# Editing a minibinder against a PIN family protein

The target is a putative toxin of the PIN family, from a toxin-antitoxin system in an unclassified Planctomycetota bacterium. The sequence may cover just one domain.

Target sequence: MGSKVVLDTNVFVSALGWKGASRTIFYKCIEGNLKLFLSMEIFHEIKRVLNYPKLKFSQIEIDEFLDQILEVGCLIENAVKIGIIKDDPSDNKFLECAVTVGADYIISRDIHILKIKEFEGIKIVSPELFVRES

Starting binder, 64 residues: MISESEESEEERRERRRILIMLKAVIRFLKAVEENPEEVDPEEAEHMGRFAKAIIEYLERRARQ

Predicted starting complex, target first:
């Protein structure tokens, strides 16, 4: 059975733009080896960040990738509110999604999320660590 | 004739995942053409599995 995962926004951005661990993780989601979950709040942030002009993705690339995310991932509605991340409160949405679905992992590059290490049985790891140990 | 609305939702999802895999393979092959010495072996293994899944899907549909 595939592990349930939640990815932070920058993991999606890295998967689109560059080869490496984040892209490998998204391929595993496409294959069904990982079960990808996201909330609408997370999806909206992905769309916003992908459209940052400095990233220079074309609109065709962005639109296709967003469609892929919605097809591959399971879009859920959060059942809980979590406020333990004070430094950047918007990051609590990843914990909320992960707790709601009973995720096995949150995969992130964000130090505010990574420093938690584990929350309610959910392991929080970098993409590189995840690929190395999985 | 052509079934415009009779494809099940599960069949539609499968077809869309196959299309995602095909687009990933095409992107990978373009990257290989541009920088053949920089091929990531792990990425190539994923592309091989995608190609196999695509072929199996097409063969199954050809029998129908």

The site is largely helical, taking in the target's Arg23, Tyr27, Ile30 and Glu31 on one stretch and Glu64, Gln68, Glu71 and Val72 on another. Two binder helices lie against it. All structures and outcomes here come from computation, and no affinity has been measured.

## 1. What do Arg17Tyr and Met21Ser do?

They bring a large predicted loss. The binder's Arg17 originally hydrogen-bonds to the target backbone at Ile30 and Val72, while Met21 rests on Ile30. Losing either contact could matter, but the candidate has no reliable pose to examine.

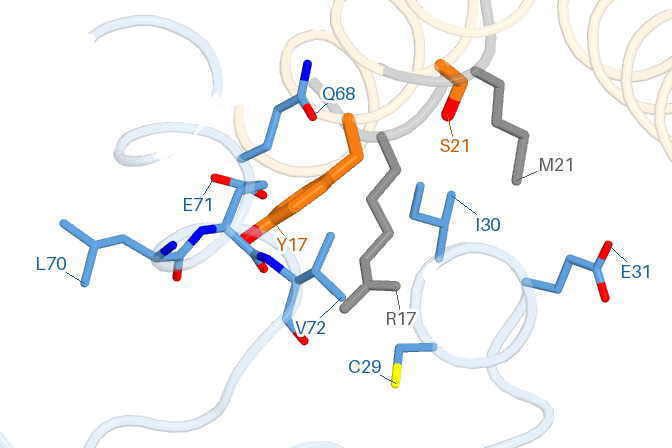
Arg17Tyr and Met21Ser overlaid on the earlier pose near target Ile30 and Val72, with old side chains gray, new ones orange and target residues blue. These views use one predicted model apiece and draw its polar contacts as dashes; the text goes by what most predictions agree on, which may be fewer bonds.

## 2. How do Arg17Pro and Arg27Lys fare?

The predicted loss is large, with no dependable placement. Proline cannot supply arginine's hydrogen bonds and tends to break helices, so it is the likelier cause. The other edit keeps a positive charge where the binder passes target Arg23.

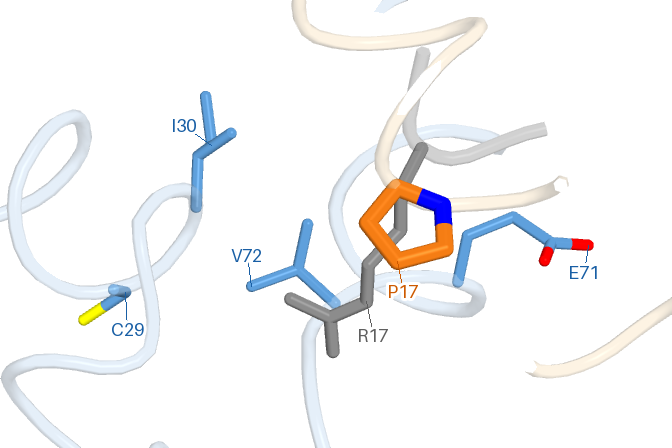
Arg17Pro near target Ile30 and Val72.

## 3. What about Glu42Leu, Met47Ile and Phe50Pro?

Together they give a large predicted loss, and the pose is uncertain. In the starting binder's second helix, Glu42 only grazes the target, Met47 meets target Tyr27, and Phe50 covers Tyr27, Ile30 and Glu31. Proline removes that aromatic cover and may distort the helix.

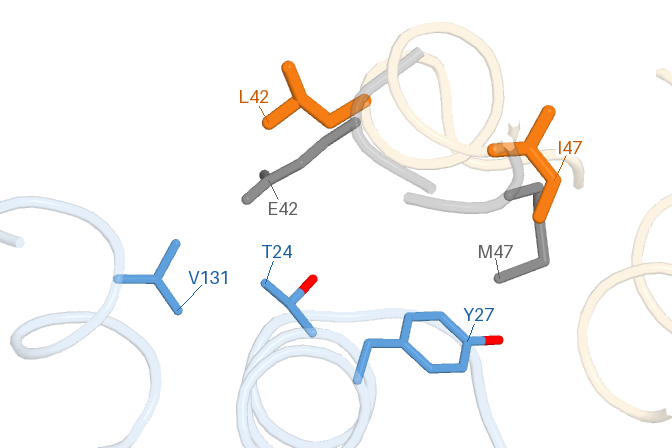
Glu42Leu and Met47Ile overlaid on the earlier pose, with target Thr24, Tyr27 and Val131.

## 4. What follows from Ser8Thr, Val32Ala and Asn35Asp?

A predicted gain makes this candidate the running best. None of these binder positions touches the target consistently, before or after. Binder Glu38 gains a salt bridge with target Lys19, so the effect may be indirect.

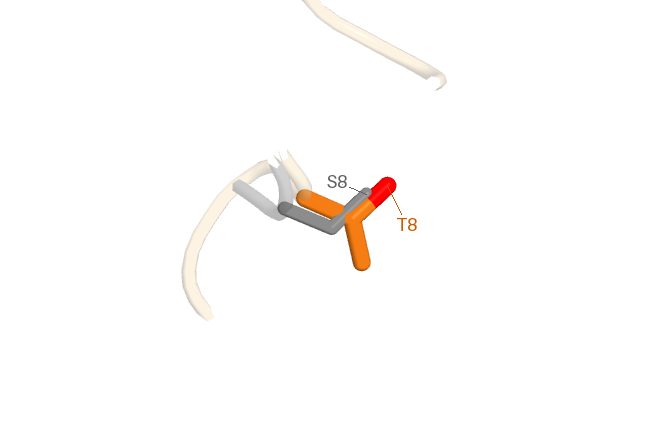
Ser8Thr, with no target residue close enough to draw.

## 5. Where do Arg27Lys, Glu38Gly and His46Val lead?

They yield a predicted gain and are carried forward. Binder Lys27 hydrogen-bonds to the backbone of target Leu16, though it sits near the like-charged Arg23. Gly38 keeps a backbone hydrogen bond to target Lys19 but gives up the salt bridge. Val46 only brushes the target, whereas histidine packs on Thr24 and Tyr27 and bonds to Glu31. With several polar contacts gone, the interface does not readily explain the gain.

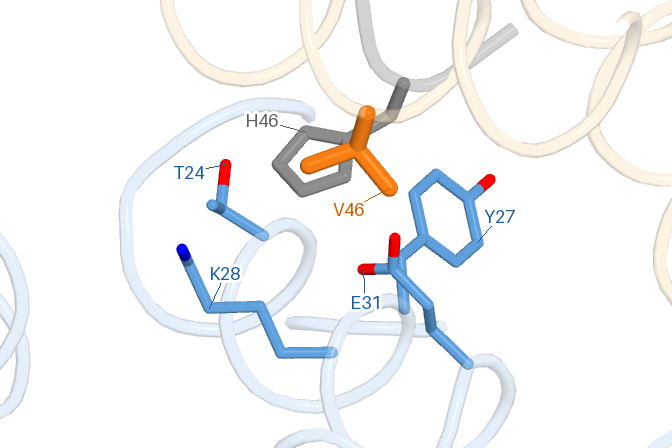
His46Val beside target Thr24, Tyr27 and Glu31.

## 6. How do Arg16Phe, Asp40Tyr and Val46Ile compare?

The prediction is essentially unchanged, so the running best stays. Binder Phe16 trades a salt bridge with target Glu71 for packing on Asp67 and Glu71. Tyr40 settles on target Gly20 and Ile46 on Tyr27. Binder Arg17 now pairs with Glu71, perhaps compensating for the lost bridge.

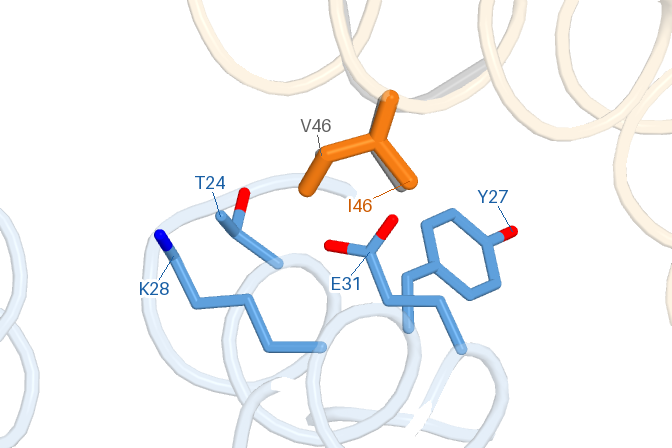
Val46Ile beside target Thr24, Tyr27 and Glu31.

## 7. What comes of Arg13Trp, Ile18Val, Leu19Arg and Ile20Val?

The result is a predicted gain and a new running best, in a shifted pose. Binder position 13, previously just skimming target Glu71, lays its tryptophan on Val72, Gly73 and Cys74. Arg19 takes over the Glu71 salt bridge from binder Arg16, which now bonds to the target backbone at Leu70 and Glu71. Val20 keeps isoleucine's contacts and adds target Val72, while Val18 makes no lasting contact. The broader packing plausibly helps, but no single edit can be credited.

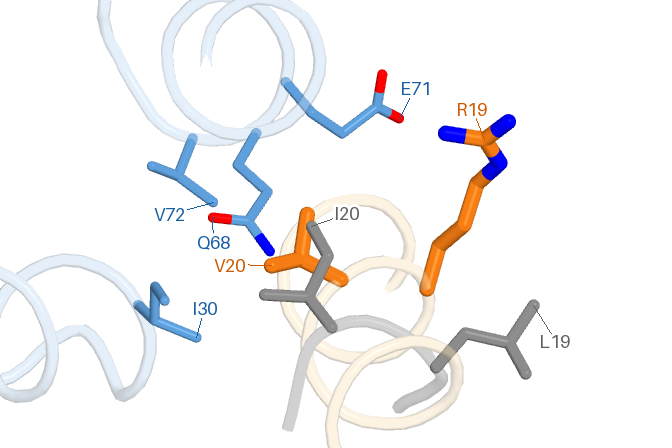
Ile20Val and Leu19Arg with target Ile30, Gln68, Glu71 and Val72.

## 8. What happens with Arg16Asp, Arg19Lys and Asp40Lys?

A large predicted loss follows. Binder Asp16 cannot donate arginine's hydrogen bonds to the target backbone, and it puts an acid beside target Glu71. The binder also loses its salt bridges from position 19 to Glu71 and from position 40 to target Lys19. Mismatched charge may contribute.

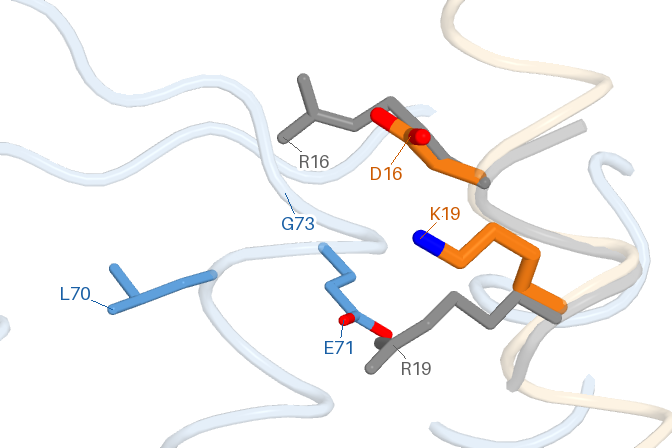
Arg16Asp and Arg19Lys near target Leu70, Glu71 and Gly73.

## 9. How does the binder take Arg16Ala, Val20Leu and Phe50Gln?

It suffers a large predicted loss and has no trustworthy pose. The edits remove Arg16's bonds to the target backbone, enlarge the side chain between target Ile30 and Val72, and take an aromatic ring off target Tyr27. Any of these could be responsible.

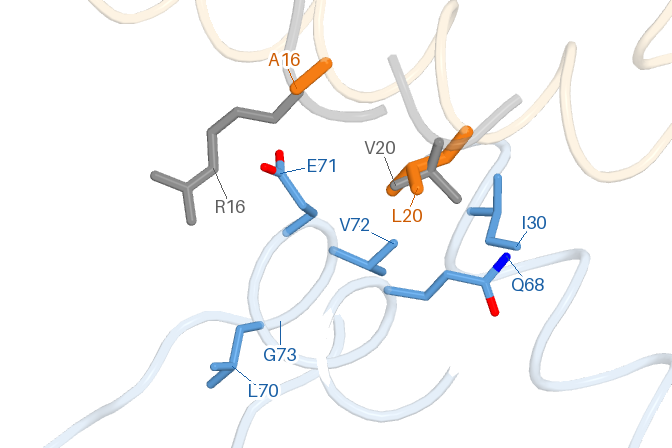
Val20Leu and Arg16Ala near target Ile30, Leu70, Glu71 and Val72.

## 10. What is the effect of Arg17Ser and Val20Ile?

The pair produces a large predicted loss, leaving the placement unresolved. Serine is probably too short to reproduce Arg17's packing on target Ile30 and Gly32. Isoleucine restores the binder's original residue 20, which may suit the shifted pose less well.

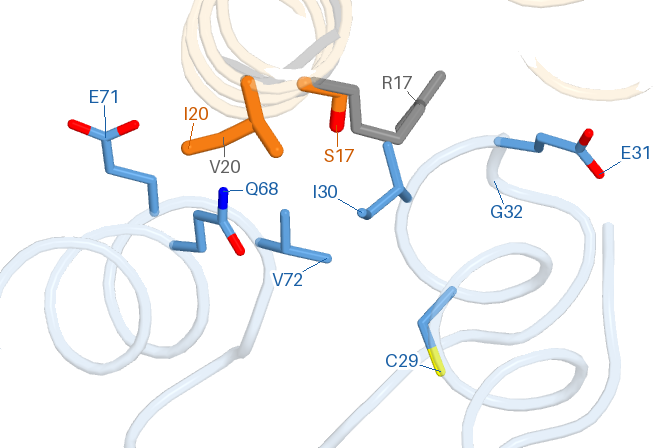
Val20Ile and Arg17Ser near target Ile30, Gly32, Gln68 and Val72.

## 11. What do Trp13Asn, Glu43Gln and Met47Tyr change?

They cause a large predicted loss. Binder Asn13 loses tryptophan's contact with target Val72 through Cys74. Gln43 still hydrogen-bonds to target Tyr27, but loses the packing there and the salt bridge to Arg23. Tyr47, like methionine, hardly reaches Tyr27. The missing tryptophan surface is a plausible cause.

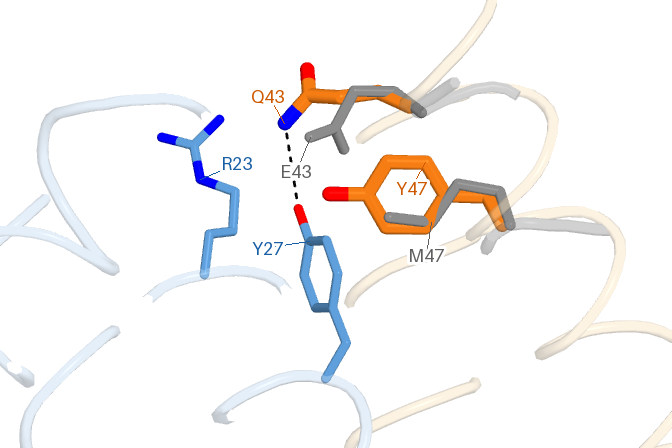
Glu43Gln and Met47Tyr with target Arg23 and Tyr27.

## 12. How do Arg19Leu, Met21Phe and Arg49Lys turn out?

This candidate shows a large predicted loss and cannot be placed reliably. Leucine cannot pair with target Glu71, and lysine may not reproduce Arg49's bridge to target Glu31. Phenylalanine may also crowd target Ile30 and Glu31, where the flexible methionine fits.

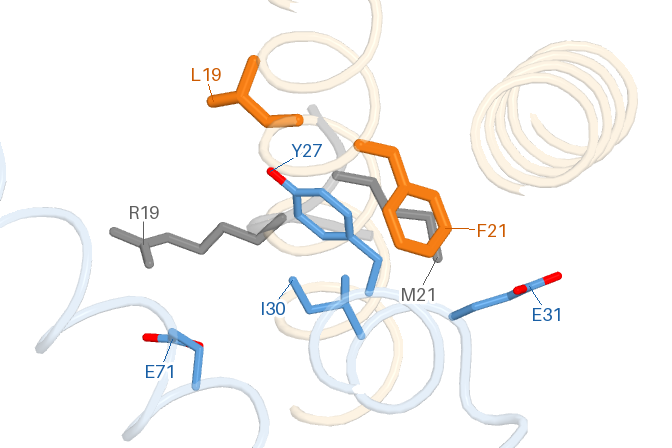
Met21Phe and Arg19Leu near target Ile30, Glu31 and Glu71.

## 13. What results from Arg19Asp and Glu43Asn?

There is no appreciable predicted change, and the running best stands. Binder Asp19 leaves target Glu71, while Asn43 loses the bridge to target Arg23 and scarcely meets Tyr27. Binder Trp13 moves toward target Gly32 and Lys35. Both salt bridges therefore appear dispensable here, so their absence alone is a poor explanation for earlier losses.

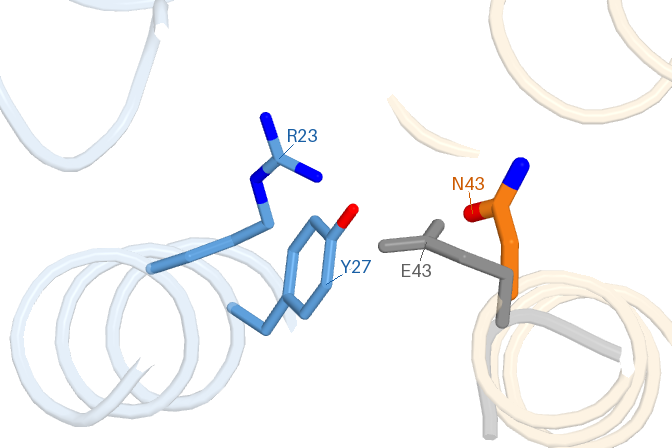
Glu43Asn with target Arg23 and Tyr27.

## 14. What about Glu43Tyr and Val46Tyr?

The outcome is a predicted loss. Binder Tyr43 keeps the packing on target Tyr27 without glutamate's polar bonds, and Tyr46 spreads from Tyr27 onto Thr24 and Glu31. Since Asn43 also lacks those bonds and is tolerated, the added bulk may be the problem.

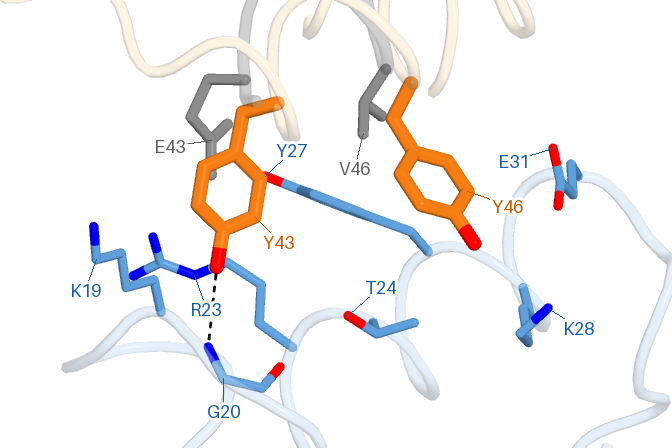
Glu43Tyr and Val46Tyr near target Arg23, Thr24, Tyr27 and Glu31.

## 15. What do Ala24Leu and Ala53Met do?

They bring a predicted gain and enter the running best. Neither binder alanine has a stable target contact. Leu24 now lightly touches target Tyr27, Ile30 and Gln68, and Met53 packs on Glu31. The longer nonpolar side chains may fill spare room.

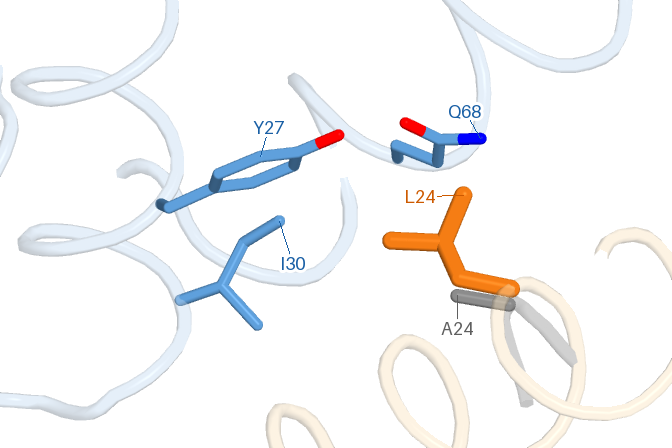
Ala24Leu near target Tyr27, Ile30 and Gln68.

## 16. How do Val20Ile, Asp40Ser and Glu42Asp fare?

The predicted loss is large. Binder Ile20 retains target Ile30 and Gln68 but loses Glu71 and Val72. Neither the neutral Ser40 nor the shorter Asp42 keeps its predecessor's salt bridge to target Lys19. Binder Arg16 also loses its bond to target Leu70, and Lys27 its bridge to Glu64, suggesting a wider disturbance.

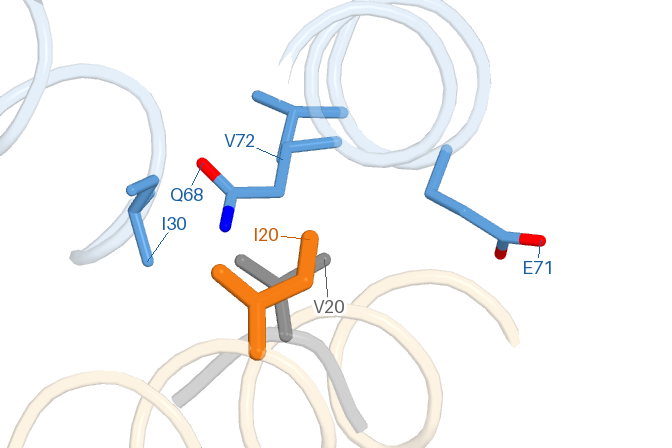
Val20Ile with target Ile30, Gln68, Glu71 and Val72.

## What does this target want from a binder?

The best design overall is candidate 15, which includes the edits of candidates 4, 5 and 7. It shows a large predicted gain over the start and a confidently modelled interface.

Final sequence: MISESEETEEERWERRRVRVMLKLVIKFLKAAEEDPEGVDPEEAEVMGRFAKMIIEYLERRARQ

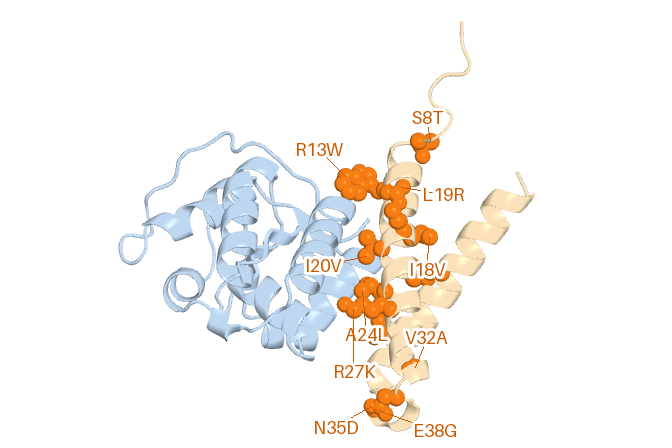
The final complex, with the target pale blue, the binder pale orange and side chains differing from the start as orange spheres.

On the binder's first helix, the predictions favor a broad aromatic at 13 against target Val72 through Cys74, Arg16 bonding to the target backbone, and a compact valine at 20 between target Ile30 and Val72. They also favor keeping the long Arg17 and Met21 on Ile30. On the second helix, they favor Phe50 across target Tyr27, Ile30 and Glu31, with a modest nonpolar residue at 46. Leu24 and Met53 help as a pair.

Complementary charges surround this packing: binder Asp40 and Glu42 meet target Lys19, Lys27 meets Glu64, and Arg49 meets Glu31. The salt bridges from binder positions 19 and 43 appear optional.

The predictions disfavor helical prolines, an acid at binder position 16, enlarging Val20 in the final pose, and paired tyrosines at 43 and 46. Because every candidate combines edits, these preferences remain inferences.